Researcher: The target is a bacterial protein containing the C-terminal domain of the DNA mimic DMP19. Its site is a mostly helical surface of acidic, aromatic and amide side chains, and the binder is a 64-residue minibinder.

Target sequence: MKTIKENLTVEAIKEMGEEIDLYRLVDPMWWTVNIYGTYEEYLKSADGFTLEQRYLLAIQWYEAEVNNGGHHQFFSNSTGIVWKDALEGFKLFGIDDLYNNLLEVVEFFGGSISFDRDRRCDILSETEEKDEKAFYDFLDKHDRFYYNHEEFDDKLTAYIKNNPEKFVFIGSYETDDD

Starting binder: MTPEERKELMKKFFNKIKAKVYMLYLASGNIDKVIELIRRLAKKEGFTEEEIETLIEMAKEMLS

Here is the predicted structure of the unmutated complex.
């Protein structure tokens, strides 16, 4: 267990220049927010962060999972609990192409996806069983859209620089120090 | 552009993608997935194959 002291003030964020240090902004949330329990536990673990910070974290999880195993993996893993925050985050940050892409996947699965992992896996299996080819063709198309999307780092940077008070973190957090 | 300027450009790019690299490794435990991601992002940015290999080594060092 390692304790990190962080002092991400408005001034510190403004001083980052043209390149926002997303790693530094995300790290406190990454080690603090619990995605492995219920949705209520997720929200409670995120109480110390703003909605914008929560959305930023959710987008990072979404990207990590889709880069690793596509939308199938994102929804079937614990990370699927953040699906709504990732969707709303894309909208808030003006990343409209990825908002629309993810929304289409959500609609494919019925328009509202359970925050319970077992139920998400059941819906994935039920949808696959109805038409396996259509299921994988659909997911592959939306995965490829993500892999080929226009990078949105400039949009995130613009939003963060225009709203630095939303990304402040002053305090300590614990990391896994193995 | 000088070799030193290219090196600084690569460091700026790596810092920009660092969170994605780190979180992908935590999600996958698979360095080959990280390498695949770096190649895709760096090609979009126009880095040469030699520069891409350098970015991969930077990621391996960070994750070690």
């Amino acid at each position: 267990m390692k304790t990190i002291k962080e002092n991400l003030t408005v001034e510190a964020i403004k001083e980052m220049g043209e390149e926002i240090d997303l790693y530094r902004l995300v790290d406190p949330m990454w080690w603090t927010v619990n995605i492995y329990g219920t949705y209520e536990e997720y929200l409670k673990s995120a109480d110390g962060f703003t909605l914008e910070q929560r959305y930023l974290l959710a987008i990072q999880w979404y990207e990590a999972e889709v880069n690793n195993g596509g939308h199938h993996q994102f929804f079937s893993n614990s990370t699927g609990i953040v699906w709504k925050d990732a969707l709303e985050g894309f909208k808030l940050f003006g990343i409209d192409d990825l908002y629309n892409n993810l929304l289409e996947v959500v609609e494919f699965f019925g328009g509202s996806i359970s925050f319970d992992r077992d139920r998400r896996c059941d819906i994935l299996s039920e949808t696959e069983e109805k038409d396996e080819k259509a299921f994988y063709d659909f997911l592959d198309k939306h995965d490829r859209f993500y892999y080929n999307h226009e990078e949105f780092d400039d949009k995130l940077t613009a939003y963060i620089k225009n709203n630095p008070e939303k990304f402040v973190f002053i305090g300590s957090y614990e990391t896994d120090d193995d | 552009m000088t070799p030193e300027e290219r090196k600084e450009l690569m460091k700026k790019f790596f810092n920009k993608i660092k969170a994605k690299v780190y979180m992908l490794y935590l999600a996958s435990g698979n360095i080959d997935k990280v390498i695949e991601l770096i190649r895709r992002l760096a090609k979009k940015e126009g880095f040469t194959e030699e520069e891409i290999e350098t970015l991969i080594e930077m990621a391996k060092e960070m994750l070690s």

How do they meet?

Modeller: Binder helix 1 lies against target Y23, W30 and W61 and the acidic cluster of E63, E151 and D153. Helix 2 reaches target N67, N68 and Y147. All structures and effects on binding here are computed, not measured. Each trial mutates the template, meaning the best binder so far, and is compared with it.

Researcher: What does K33E do?

Modeller: It scores below the template. In helix 2, K33 hydrogen-bonds to the backbone of target N68. Glutamate still touches that residue but cannot donate the bond, which probably explains the loss.

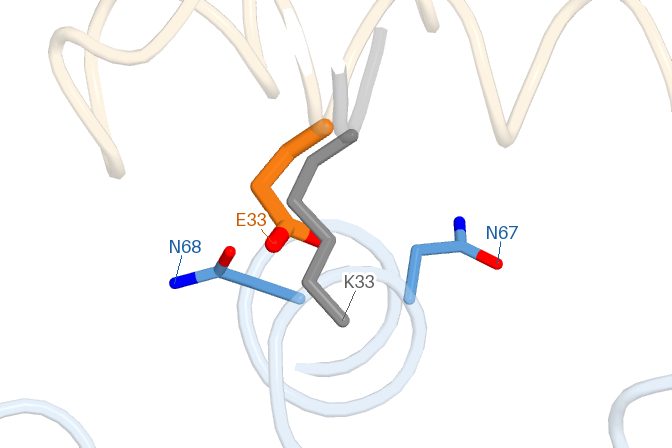
K33E near target N67 and N68, with the old side chain gray, the new one orange and target residues blue. Only one of the repeated predictions is pictured each time, with dashes for its possible hydrogen bonds; the description keeps to bonds found in a majority of the models.

Researcher: And K20R, in helix 1?

Modeller: It is predicted to be tolerated, without gain, so the template stays. Lysine forms salt bridges with target E63, E151 and D153. Arginine, also positive, bridges to E151 and D153 and rests against E63.

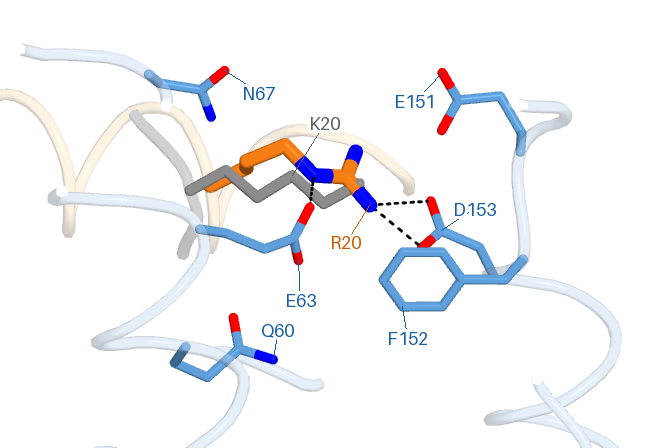
K20R beside target E63, E151 and D153.

Researcher: What about K12T with K16R?

Modeller: The pair scores about level and is not kept. Position 12 touches target E19 either way, while R16 adds a salt bridge to the existing contact with target D153. An exposed ion pair may gain little over contact with water.

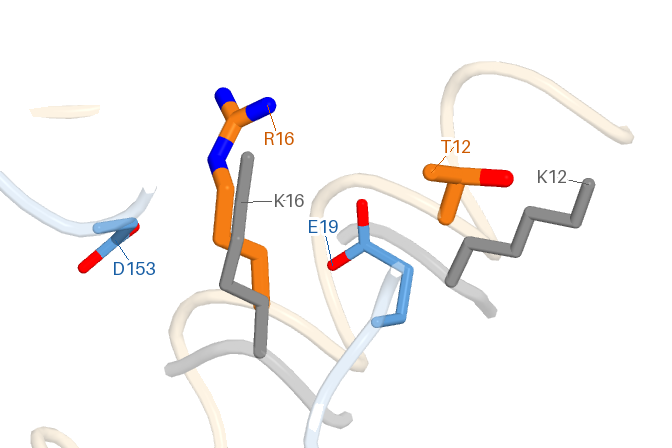
K12T and K16R with target E19 and D153.

Researcher: How does R40Y fare?

Modeller: It is far inferior by the score. From helix 2, R40 lies against target Y147 and hydrogen-bonds to its backbone and to target N67. With tyrosine, the binder cannot be placed reliably, perhaps because the ring cannot reproduce arginine's spread of hydrogen-bond donors.

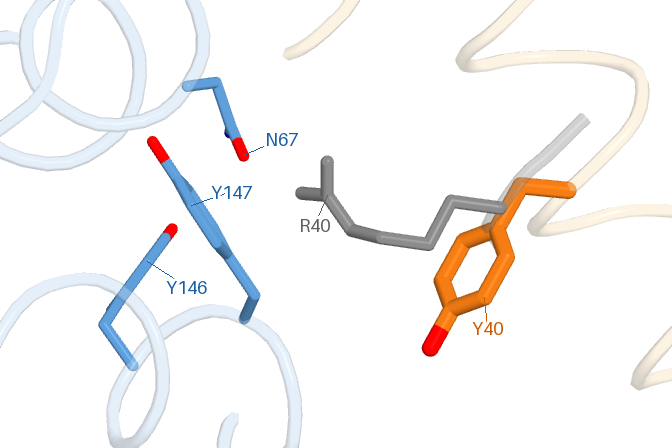
R40Y near target N67, Y146 and Y147.

Researcher: And L37F, on the same helix?

Modeller: It is expected to hurt. Leucine only grazes target N67, whereas phenylalanine presses against it. Binder A27 gains contact with target A64, but binder K33 loses its packing against target N68, so the ring may shift the neighbouring fit.

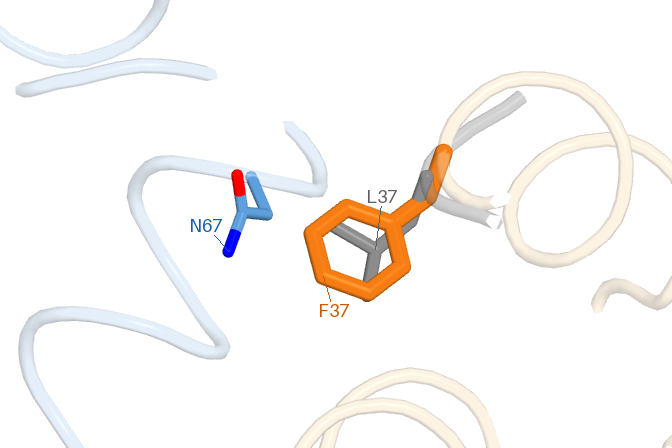
L37F beside target N67.

Researcher: What happens with K12Y and K20Y together?

Modeller: They score far below the template. The lysines meet target E19 and the acidic cluster respectively, and the tyrosine version has no dependable placement. Lost charge at position 20 is a plausible cause, though this trial does not separate the mutations.

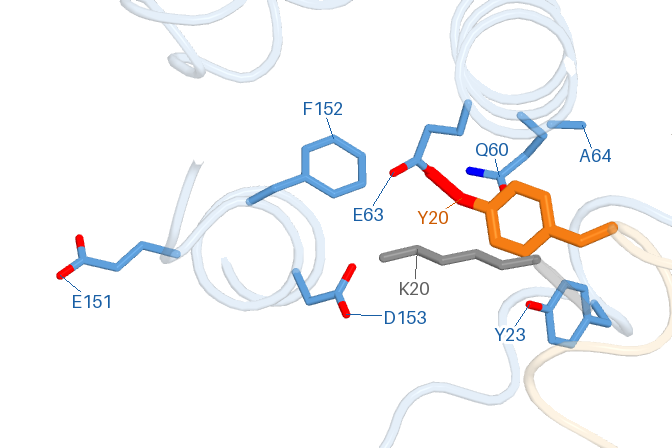
K20Y among target E63, E151 and D153.

Researcher: And K12R alone?

Modeller: It is predicted to be neutral, leaving the template unchanged. Arginine keeps the contact with target E19 and adds a salt bridge, again with no evident reward.

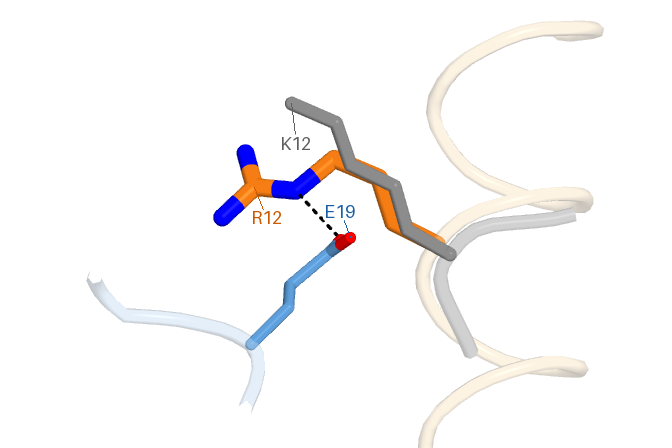
K12R beside target E19.

Researcher: What does K20T do?

Modeller: It is predicted to be severely damaging. The binder's placement becomes uncertain. Threonine is short and uncharged, which suggests that the target's acidic cluster needs the reach and positive charge shared by lysine and arginine.

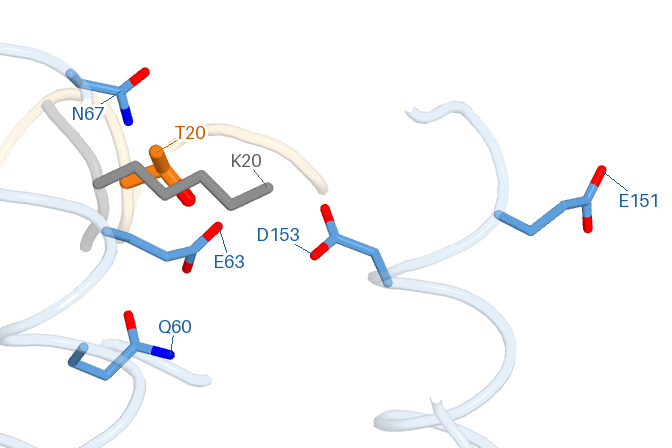
K20T near target E63, E151 and D153.

Researcher: How about L24H with A27S?

Modeller: That pair scores far below the template. In helix 1, L24 sits against target N67 and N68, while A27 just brushes target W61, A64, E65 and N68. No trustworthy arrangement emerges after mutation. Burying polar groups here may be costly, but either change could be responsible.

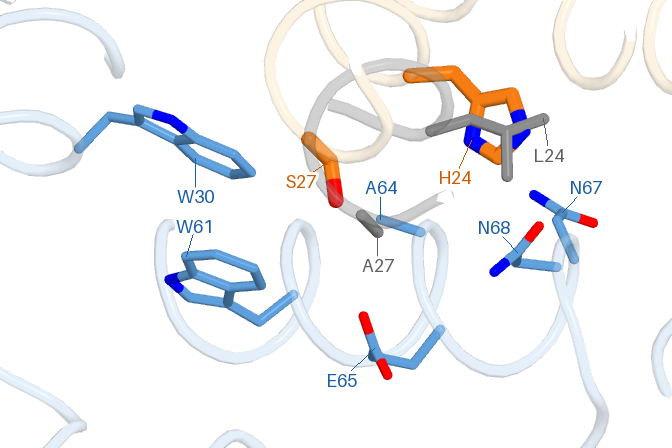
L24H and A27S near target W61, A64, N67 and N68.

Researcher: And M23R with R40V?

Modeller: Together they are predicted to be tolerated, but are not carried forward. Binder M23 touches target W30, Q60 and W61. Arginine there lies along target V26 and W30, forms a salt bridge with target D27 and hydrogen-bonds to the backbone of target Y23. V40 makes no lasting contact, and binder K33 and K44 also lose some. Gains at 23 may offset losses in helix 2.

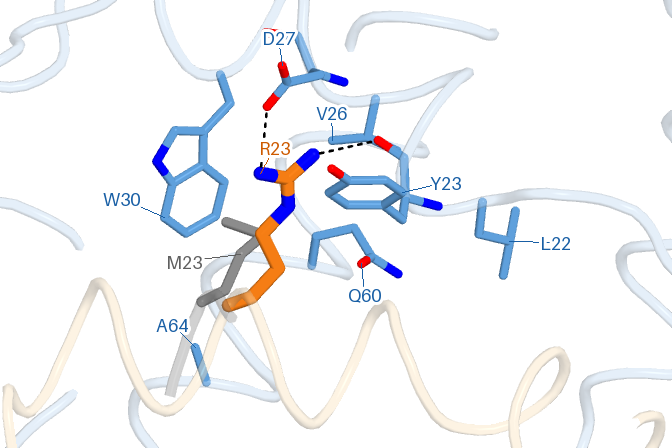
M23R near target Y23, V26, D27 and W30.

Researcher: What about Y22K with A27V?

Modeller: This design is superior by the score and becomes the template. Position 22 touches target Y23 before and after. Valine settles against target W61, A64 and N68, which alanine hardly reaches, although binder S28 loses contact with target N68. Better filling at 27 is a reasonable inference, but neither mutation is isolated.

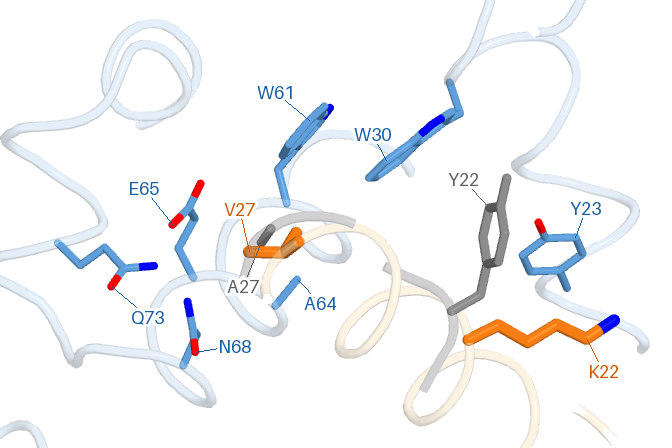
Y22K and A27V with target Y23, W61, A64 and N68.

Researcher: How do K20R and R40A fare together?

Modeller: They are expected to hurt greatly. R20 still bridges to target E151 and D153, but A40 gives up the bonds to target N67 and Y147, and binder K44 loses contacts with target Y147 and N148. Since K20R alone is tolerated in the starting binder, suspicion falls on R40A.

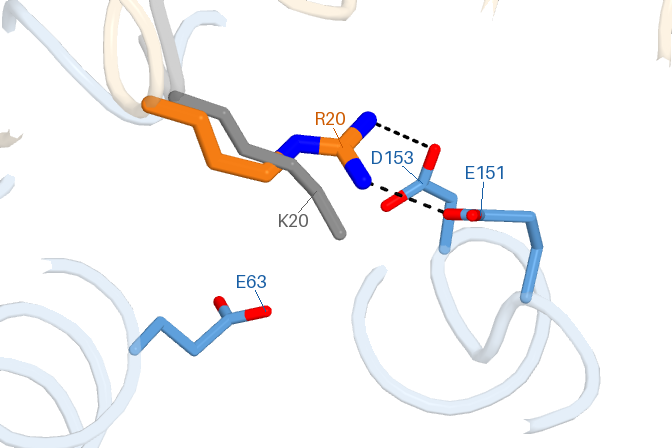
K20R facing target E63, E151 and D153.

Researcher: And K20R with K44M?

Modeller: This pair scores above the template, and both mutations are kept. R20 maintains salt bridges with target E63, E151 and D153. In helix 2, M44 retains contact with target N148 but gives up lysine's bridge to target E151 and bonds to the target backbone at Y147 and H149. The contacts do not explain the improvement.

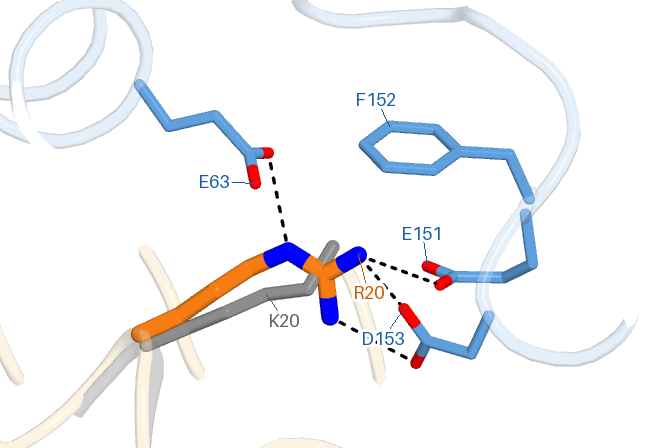
K20R alongside target E63, E151, F152 and D153.

Researcher: What does R40F do?

Modeller: It is predicted to be highly damaging. As with tyrosine, the binder has no reliable placement. Phenylalanine's side chain cannot hydrogen-bond to target N67 or Y147, and its bulk may fit poorly.

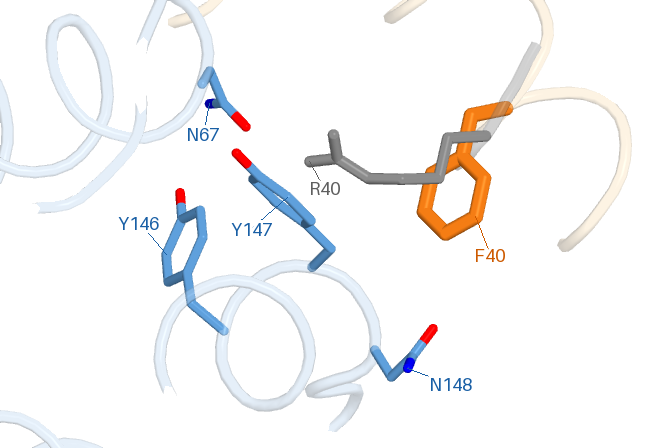
R40F near target N67, Y147 and N148.

Researcher: What about V27L with R40E?

Modeller: The result is far inferior by the score. In the template, V27 nestles against target W30, W61, A64 and N68, but the mutant's contacts are uncertain. Leucine might crowd that space, while glutamate at 40 removes hydrogen-bond donors and brings negative charge to an acidic surface. Either could contribute.

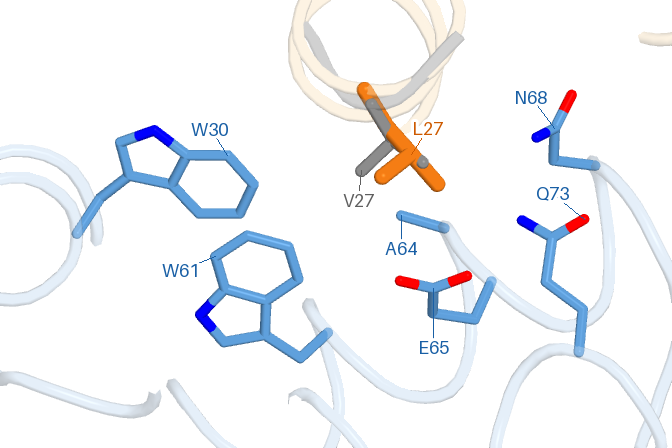
V27L among target W30, W61, A64 and N68.

Researcher: And K12E?

Modeller: It scores below the template. Here lysine only skims target E19, whereas glutamate lies against it. Repulsion between like charges is the likely cost, despite a new salt bridge from binder K16 to target D154.

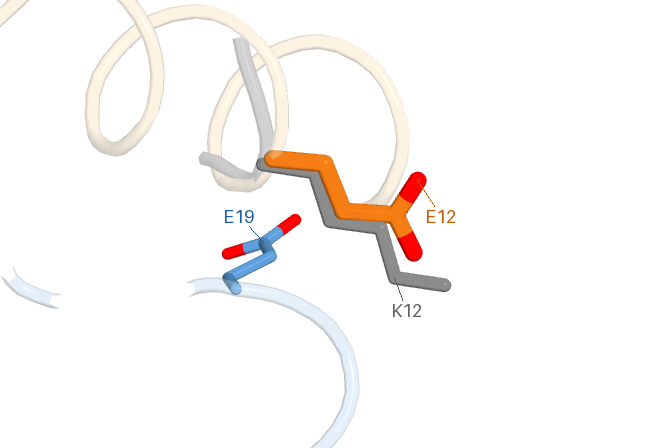
K12E beside target E19.

Researcher: How does K22M with V27Y fare?

Modeller: It is expected to hurt substantially. M22 keeps the contact with target Y23. Y27 still touches target W61 and hydrogen-bonds to target E65 and N77, but loses valine's contacts with target W30, A64 and N68. Binder M23 also parts from target Y23. The ring may be too large, though K22M cannot be excluded.

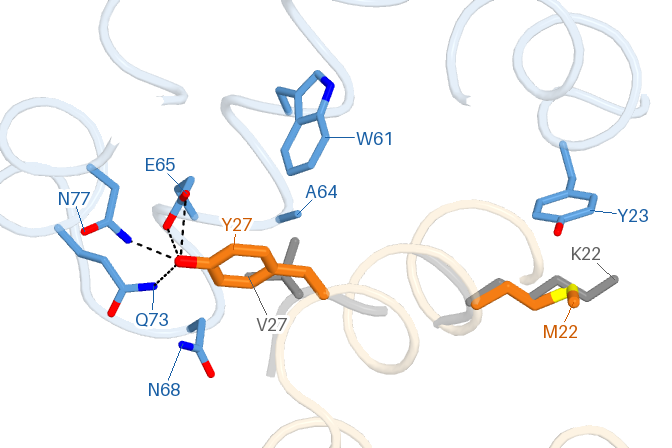
K22M and V27Y with target Y23, W61, E65 and N77.

Researcher: What does M23Y do?

Modeller: It is predicted to be advantageous and joins the template. Tyrosine preserves methionine's current contacts with target Y23, V26 and W30, and adds hydrogen bonds to the side chain and backbone of target D27. Binder K18 gains a salt bridge to target D21 and contact with target Y23, while binder K12 meets target E19. A hydroxyl-tipped ring seems to suit this nonpolar patch with an acid at its edge.

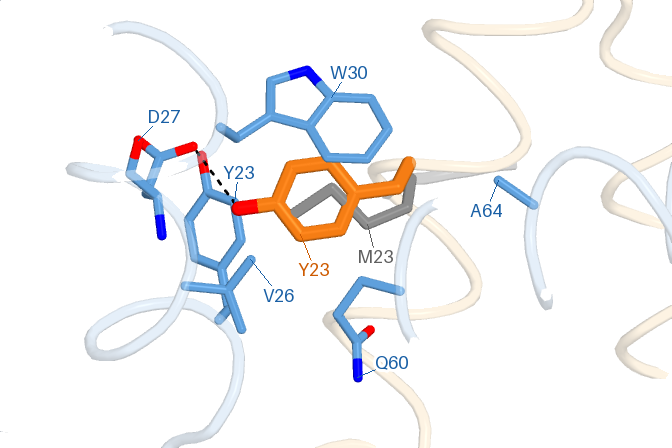
Binder M23Y near target Y23, V26, D27 and W30.

Researcher: Which design is best overall?

Modeller: The one carrying K20R, Y22K, M23Y, A27V and K44M. It scores far above the start, and its interface is predicted with confidence.

Final binder: MTPEERKELMKKFFNKIKARVKYLYLVSGNIDKVIELIRRLAKMEGFTEEEIETLIEMAKEMLS

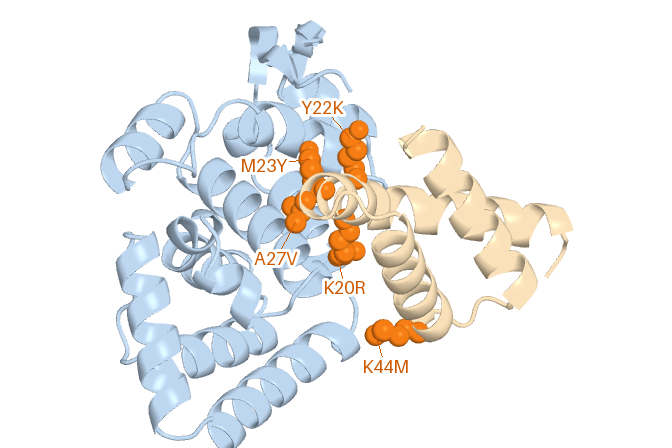
The final complex, with the target pale blue, the binder pale orange and side chains that differ from the start as orange spheres.

Researcher: What does this target want from a binder?

Modeller: On helix 1, the predictions favor a long, positive side chain at 20 for the target's acidic cluster, and tyrosine at 23 to pack against target W30 while bonding to target D27. They also favor leucine at 24 and compact, nonpolar valine at 27, though that evidence comes from paired mutations. On helix 2, they favor hydrogen-bond donors: K33 for target N68, and R40 for target N67 and Y147. Position 44 need not be charged, and extra salt bridges from 12 or 16 bring no computed gain.

The predictions disfavor acids at binder positions 12 and 33, uncharged residues at 20, aromatic rings at 37 and 40, and probably bulky or polar residues at 27. Replacing R40 is tolerated only in the trial where valine comes with M23R, so they favor keeping that arginine.